Side-chain changes in a nanobody designed against a lipocalin-like protein

The starting design was a 113-residue nanobody that sat with its three complementarity-determining regions (CDRs) and nearby framework against a loop of the lipocalin-like domain-containing protein of Thermoflexibacter ruber. All structures and binding outcomes were computed, not measured in the laboratory. Numbering is sequential along each chain.

Target: MKRLLTCTIFILFAFYTVSCTNQQVAITIASILSQGSGTWKVSYAKFGDEEAPAGMYDGFLIVFKSNGSYSVTNPKGSAVAPTTQPTGTWKEGTRNTVIFDGTVTVREVSGTLRSNKVIFEWEVSIPGKVTTTYRIELVKV

Starting design: DVQLVESGGGLVQPGGSLRLSCAASESVLGIGWVAWYRQGPGEQRELVAVIFSSGITWYADSVKGRFTISRDNAKNMVYLLMSNLRPEDTAVYYCNRERSGPWGQGTQVTVSS

Predicted starting complex, target first:
Amino acid sequence: MKRLLTCTIFILFAFYTVSCTNQQVAITIASILSQGSGTWKVSYAKFGDEEAPAGMYDGFLIVFKSNGSYSVTNPKGSAVAPTTQPTGTWKEGTRNTVIFDGTVTVREVSGTLRSNKVIFEWEVSIPGKVTTTYRIELVKV
Amino acid sequence: DVQLVESGGGLVQPGGSLRLSCAASESVLGIGWVAWYRQGPGEQRELVAVIFSSGITWYADSVKGRFTISRDNAKNMVYLLMSNLRPEDTAVYYCNRERSGPWGQGTQVTVSS
Repeated sequence: MKRLLTCTIFILFAFYTVSCTNQQVAITIASILSQGSGTWKVSYAKFGDEEAPAGMYDGFLIVFKSNGSYSVTNPKGSAVAPTTQPTGTWKEGTRNTVIFDGTVTVREVSGTLRSNKVIFEWEVSIPGKVTTTYRIELVKV
Repeated sequence: DVQLVESGGGLVQPGGSLRLSCAASESVLGIGWVAWYRQGPGEQRELVAVIFSSGITWYADSVKGRFTISRDNAKNMVYLLMSNLRPEDTAVYYCNRERSGPWGQGTQVTVSS
């Protein structure tokens, strides 16, 4: 957690006082995702118990903008992310979640938020198949 | 460890078809996904198609609609059926699996008039 110390000086009747407050700046998933360029690549993907084959997510990039939009570069056409479009919306949900396009909720599961790595998991249901947990690991470019 | 051996390559004319085979040296039960890769002259190896243990498939955009990957569990085989072949499909084709070891020898596909 980052801490911000703010001090205010008051002058009353030829006296003055110093008042300091300690403001704790919350680090959120949203602030981490959109910080700087907001550009992330997939470093790992897993579908249920099966790791993605090498090359499946080569060149995949996602950009999270602070205005709540995202854009995806996906030259291999892989279904590694919770997005189905090249552009869309994202927002922070409750309890360390991110909501894509108002429809797909993913959980950040690293246990410790880091400025350069996030891990998302979500459930995917395909008719006639067992519901499968998808996992991706993103690293900041 | 299960070893995978590629076969079925050859010389074929543009527009033609060819079926590649990926044979397991031992039982394929429980090996996870199997994938085909290819490497053209002077190029890096690229992923072409995947069949996951669930039976779900994935194809690179360059081959989608022309190539079909399938699995025959009774024969311990994975196939790549290639249709409407183009000169740019010329490559050495490799199969590989989840938690793969070293690459096999591959099988050469040449599409030439």

Binder Trp33, Leu47, Val50 and Phe52 surrounded target Pro53, while binder Trp58 lay against target Met56 and Ser78. Target Glu50 formed hydrogen bonds with binder Trp33 and Ser53 and lay close to binder Glu98. Each trial changed the best binder so far, termed the reference, and was compared with it.

Trial 1 changed phenylalanine 52 to leucine and serine 53 to phenylalanine, both in CDR2. The variant was predicted to bind far worse. Phe52 had contacted target Phe47, Glu50, Pro53 and Met56, and the Ser53 hydroxyl had bonded to target Glu50. Losing these interactions may have mattered, but the variant could not be placed reliably.

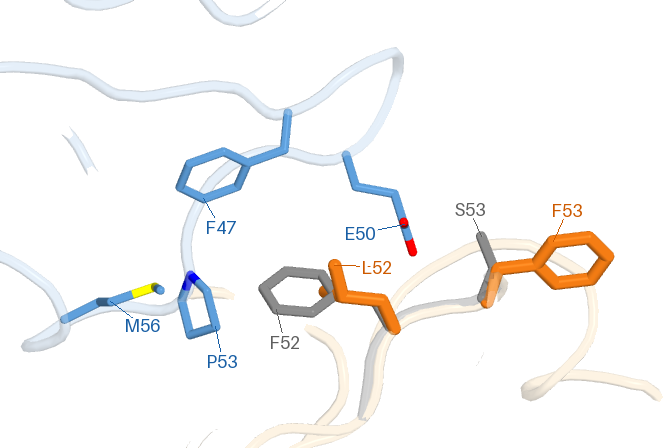
Phenylalanine 52 to leucine and serine 53 to phenylalanine, overlaid on the earlier pose, with old side chains gray, new ones orange and target Phe47, Glu50, Pro53 and Met56 blue. Dashes in these pictures mark polar contacts in a single prediction; some don't hold up in repeat predictions, and the text doesn't count them.

Trial 2 changed phenylalanine 52 to leucine and isoleucine 56 to glutamate. Predicted recognition deteriorated sharply. Ile56, also in CDR2, had only grazed target Ile126, so losing the Phe52 ring seemed the likelier cause, although no dependable pose was available to confirm this.

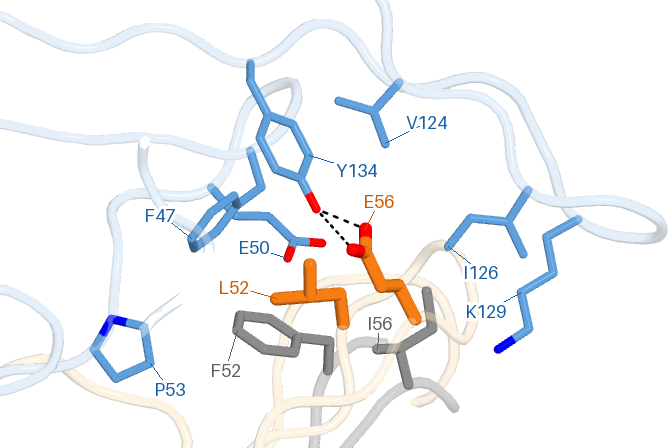
Phenylalanine 52 to leucine and isoleucine 56 to glutamate, with target Phe47, Pro53 and Ile126.

Trial 3 changed phenylalanine 52, serine 53 and glutamate 98 each to leucine. Modeling suggested a large loss of affinity. Replacing Glu98 in CDR3 removed a negative charge beside target Glu50, but this apparently could not offset the CDR2 changes. The binder's position was uncertain.

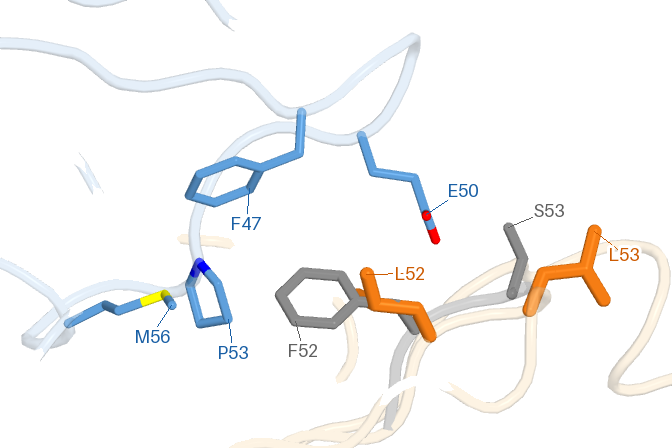
Phenylalanine 52 and serine 53 to leucine, overlaid on the earlier pose beside target Phe47, Glu50, Pro53 and Met56.

Trial 4 changed phenylalanine 52 to leucine, serine 53 to phenylalanine and glutamate 98 to arginine. Predicted affinity rose, and the variant became the reference. Arg98 formed a salt bridge with target Glu50, turning repulsion into attraction. The pose shifted, bringing Leu52 against target Phe47 and Tyr134, and Phe53 against target Ile126. The binder backbone at positions 53 and 54 bonded to target Tyr134, while hydrogen bonds from binder Trp33 and Tyr37 to target Glu50 and Ala54, respectively, were lost. Only Arg98 distinguished this variant from that of trial 1, suggesting that its charge pairing let the hydrophobic CDR2 settle on the target's strands.

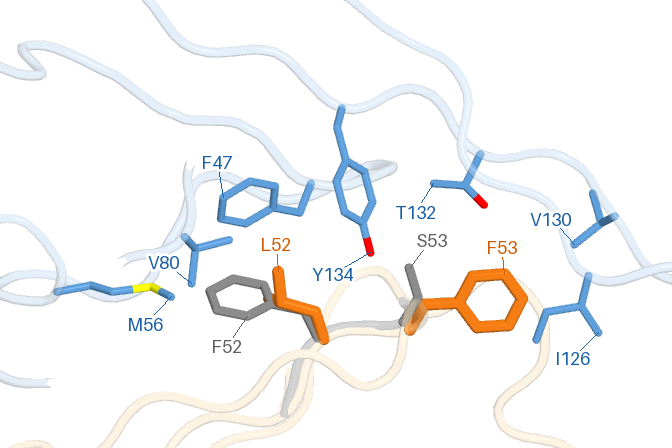
Phenylalanine 52 to leucine and serine 53 to phenylalanine, with the old binder overlaid on the new pose beside target Phe47, Ile126 and Tyr134.

Trial 5 changed leucine 29 to isoleucine and glycine 30 to leucine in CDR1. Against the reference, it lost heavily on predicted binding. Leu29 had lacked a steady partner, and Ile29 only brushed target Ile126. Gly30 had skimmed target Val130 and Thr132, whereas Leu30 held no lasting contact. Target Met56 exchanged binder Leu47 for Leu52, but such small differences did not explain the result.

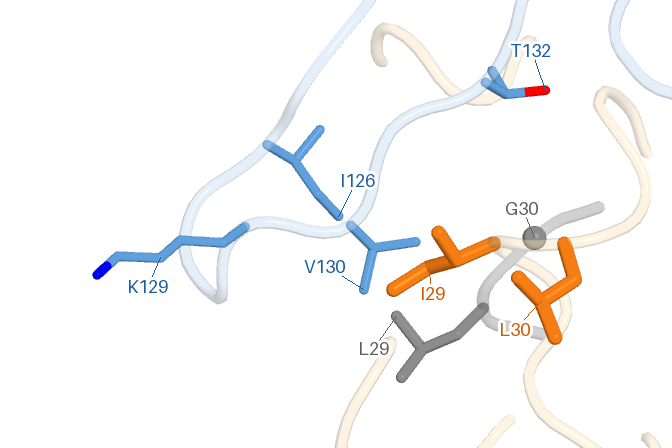
Leucine 29 to isoleucine and glycine 30 to leucine, with target Ile126, Val130 and Thr132.

Trial 6 changed arginine 97 to valine and arginine 99 to isoleucine in CDR3. The computed effect was strongly unfavorable for binding. Arg97 had formed a salt bridge with target Asp49, and Arg99 had paired with target Glu51 and bonded to the backbone of target Ala52. No reliable pose emerged, plausibly because hydrocarbon side chains could not satisfy this acidic loop.

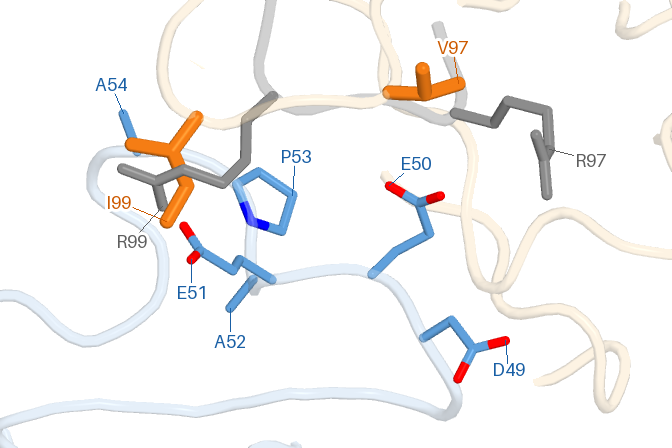
Arginine 97 to valine and arginine 99 to isoleucine, with target Asp49 through Ala54.

Trial 7 changed tyrosine 59 to tryptophan and arginine 99 to asparagine. The variant was expected to bind far worse. Either aromatic residue at CDR2 position 59 made only glancing contact with target Lys76. Asn99 bonded to the target backbone at Glu51, Ala52 and Ala54 but lacked the salt bridge, suggesting that neutral hydrogen bonds were a poor substitute for charge.

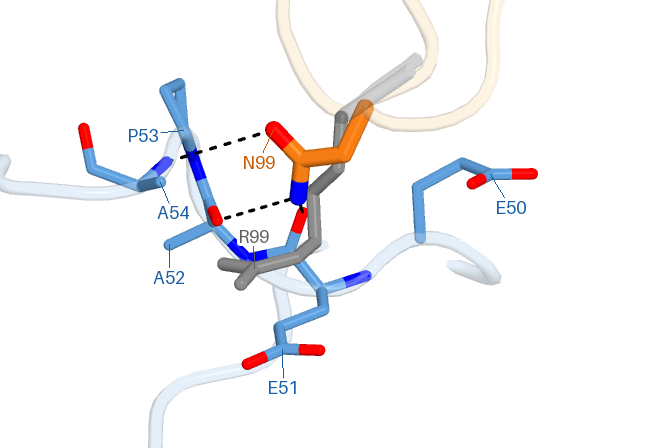
Arginine 99 to asparagine, with target Glu50 through Ala54.

Trial 8 changed leucine 52 to glycine, phenylalanine 53 to valine and isoleucine 56 to phenylalanine. Modeled recognition deteriorated greatly. Leu52 and Phe53 had covered target Phe47, Tyr134 and Ile126, and Ile56 had rested against target Val80 and Thr84. Shrinking the first two side chains probably removed useful hydrophobic surface, though the new contacts could not be established.

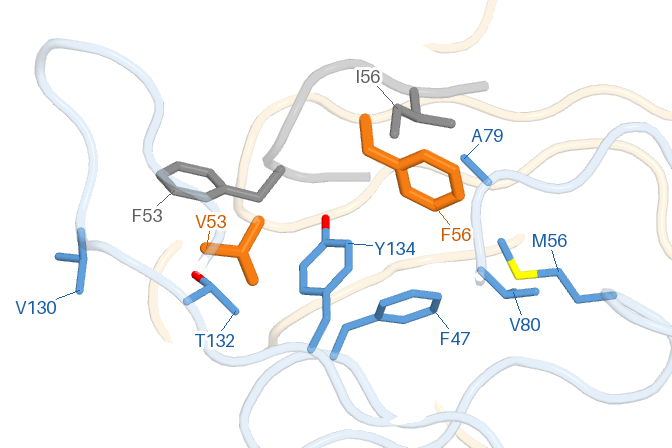
Phenylalanine 53 to valine and isoleucine 56 to phenylalanine, with target Phe47, Val80 and Tyr134.

Trial 9 changed isoleucine 31 to leucine and isoleucine 56 to glutamate. Modeling suggested a gain in affinity, and both changes were carried forward. CDR1 position 31 had no persistent target contact before or after, and Glu56 lay against target Val80 and Thr84 as Ile56 had. Elsewhere, binder Leu29, Leu52 and Phe53 gained contact with target Ile126, Met56 and Tyr134, respectively. The benefit may therefore have been indirect, and neither change could be credited alone.

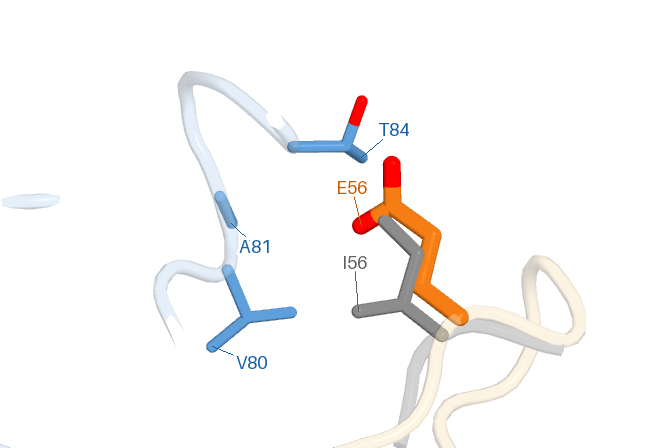
Isoleucine 56 to glutamate, with target Val80, Ala81 and Thr84.

Trial 10 changed glycine 32 to arginine, threonine 57 to lysine and arginine 97 to lysine, one in each CDR. It lost to the reference on predicted binding. Gly32 had grazed target Phe47, whereas Arg32 formed a salt bridge with target Asp49. Lys57 gave up faint contacts with target Ser78 and Val80, and position 97 still only brushed target Glu50. Some packing against target Met56, Ser125 and Ile126 disappeared, which may have outweighed the added charge pair.

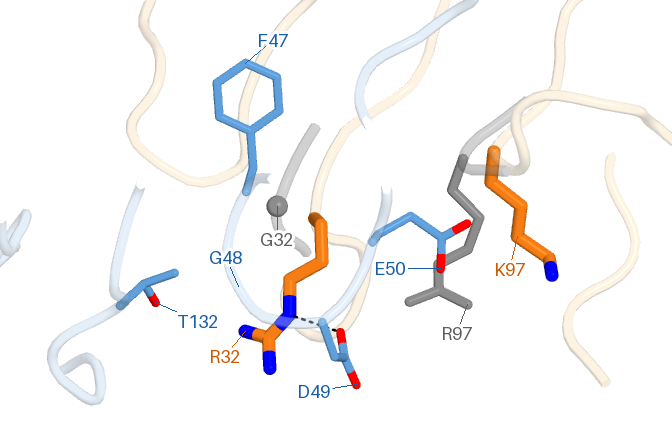
Glycine 32 to arginine and arginine 97 to lysine, with target Phe47, Asp49 and Glu50.

Trial 11 changed phenylalanine 53 to histidine and tryptophan 58 to alanine in CDR2. The predicted effect on binding was highly unfavorable. The more polar His53 bonded to target Thr132 but lost the phenylalanine's contacts with target Ser125, Val130 and Tyr134. Trp58 had spanned target Met56, Gly77, Ser78 and Val80 and bonded to the target backbone, whereas Ala58 reached only target Ser78. Both losses of coverage plausibly contributed.

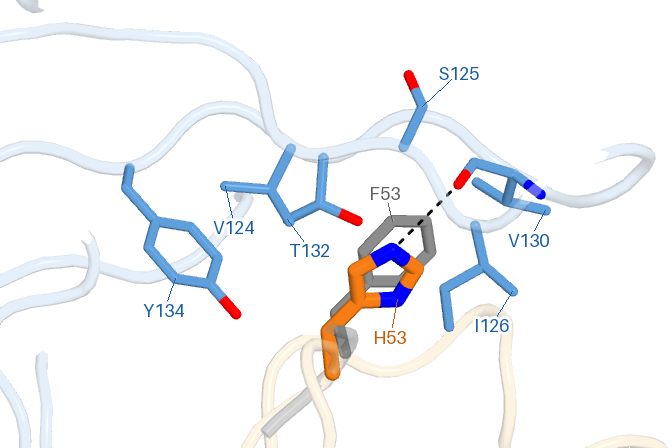
Phenylalanine 53 to histidine, with target Val124, Ile126, Thr132 and Tyr134.

Trial 12 changed leucine 29 to tyrosine, leucine 52 to serine and phenylalanine 53 to proline. The variant was computed to bind much worse. The original residues had covered a largely hydrophobic target surface including Phe47, Met56, Ile126 and Tyr134. Serine is small and polar, and proline constrains the backbone, so CDR2 may no longer have fitted; its placement remained unresolved.

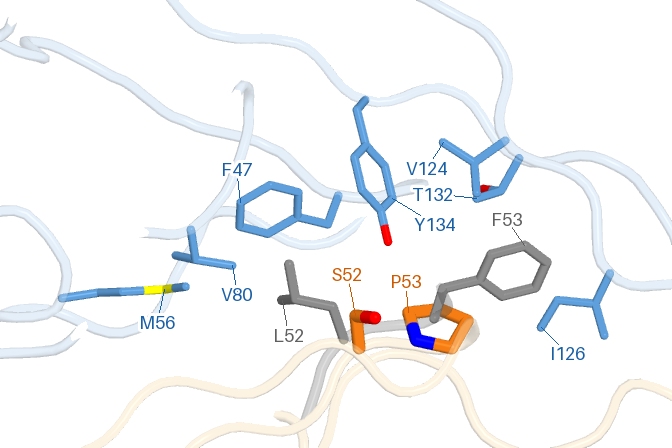
Leucine 52 to serine and phenylalanine 53 to proline, overlaid on the earlier pose beside target Phe47, Met56, Ile126 and Tyr134.

Trial 13 changed leucine 52 and arginine 99 each to isoleucine. Recognition was predicted to deteriorate severely. Ile52 still met target Phe47 and Tyr134 but traded target Met56 for Val80. Ile99 touched target Glu51 and Pro53 without the arginine's salt bridge or hydrogen bond. As in trials 6 and 7, the missing charge was a likely cause, although position 99 was never changed alone.

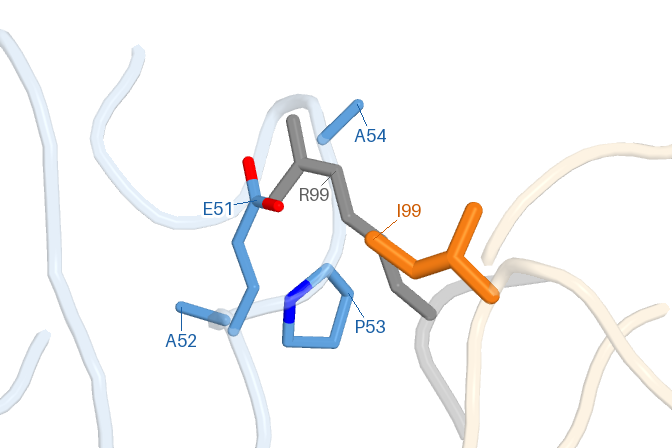
Arginine 99 to isoleucine, with target Glu51 through Ala54.

Trial 14 changed valine 28 to isoleucine in CDR1 and serine 54 to alanine in CDR2. Modeling indicated that the binder gained affinity, and it became the reference. Neither residue at position 28 engaged the target steadily. Binder Ala54 lost the serine's side-chain hydrogen bond to target Tyr134, kept the backbone one and nestled against target Val124. Binder Glu56 now contacted and bonded to target Tyr134, perhaps taking over from the missing hydroxyl.

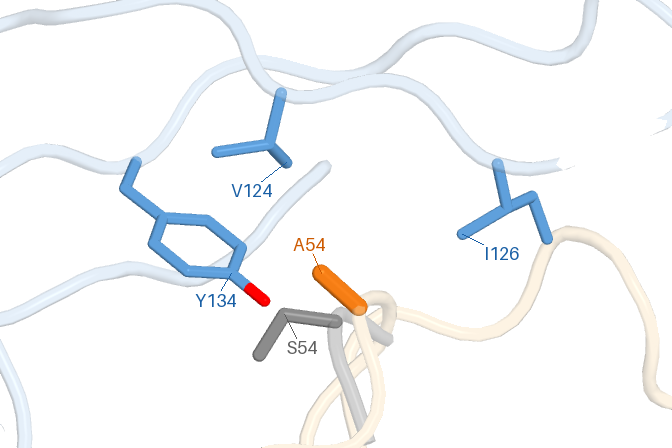
Serine 54 to alanine, with target Val124, Ile126 and Tyr134.

Trial 15 changed valine 50 to alanine and glutamate 56 to arginine in CDR2. It fell far behind the reference in predicted binding. Val50 had leaned on target Pro53, and Glu56 had engaged target Val80 and Tyr134. A gap beside the proline or the loss of a hydrogen-bond acceptor could have been responsible, but no trustworthy pose was obtained.

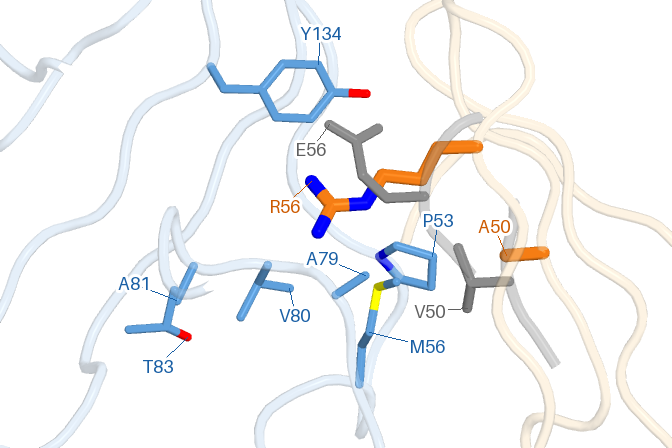
Valine 50 to alanine and glutamate 56 to arginine, with target Pro53, Val80 and Tyr134.

The best design overall was that of trial 14, which also carried the changes from trials 4 and 9. It was predicted to bind far better than the starting design, with a confidently modeled interface.

Final design: DVQLVESGGGLVQPGGSLRLSCAASESILGLGWVAWYRQGPGEQRELVAVILFAGETWYADSVKGRFTISRDNAKNMVYLLMSNLRPEDTAVYYCNRRRSGPWGQGTQVTVSS

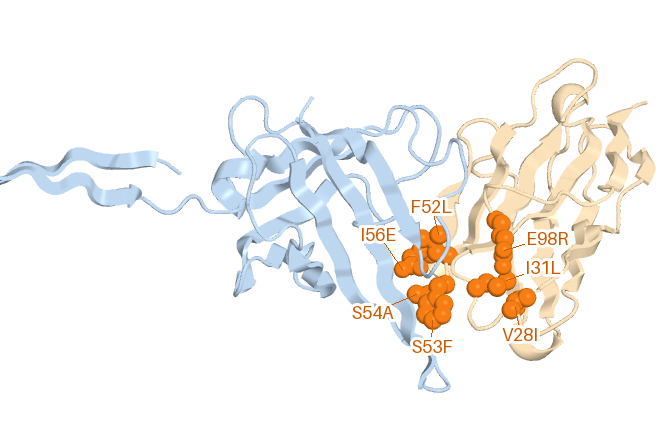
The final complex, with the target pale blue, the binder pale orange and side chains differing from the start as orange spheres.

Overall, the predictions favored a positively charged CDR3 facing the target's acidic loop, with Arg97 and Arg98 at target Glu50 and Arg99 at target Glu51; the evidence was most direct for Arg98. With that arginine present, they favored hydrophobic Leu52, aromatic Phe53 and small Ala54 against target Phe47, Val124, Ile126 and Tyr134, with binder Glu56 accepting a hydrogen bond from that tyrosine. The favored designs kept binder Trp33, Leu47 and Val50 around target Pro53, and bulky Trp58 across target Met56 and Ser78. The variants to avoid, on these predictions, removed the charge at position 99, introduced the hydrophobic CDR2 without Arg98, shrank Val50, Leu52, Phe53 or Trp58, or enlarged the CDR1 glycines, although these changes were tested only in combination.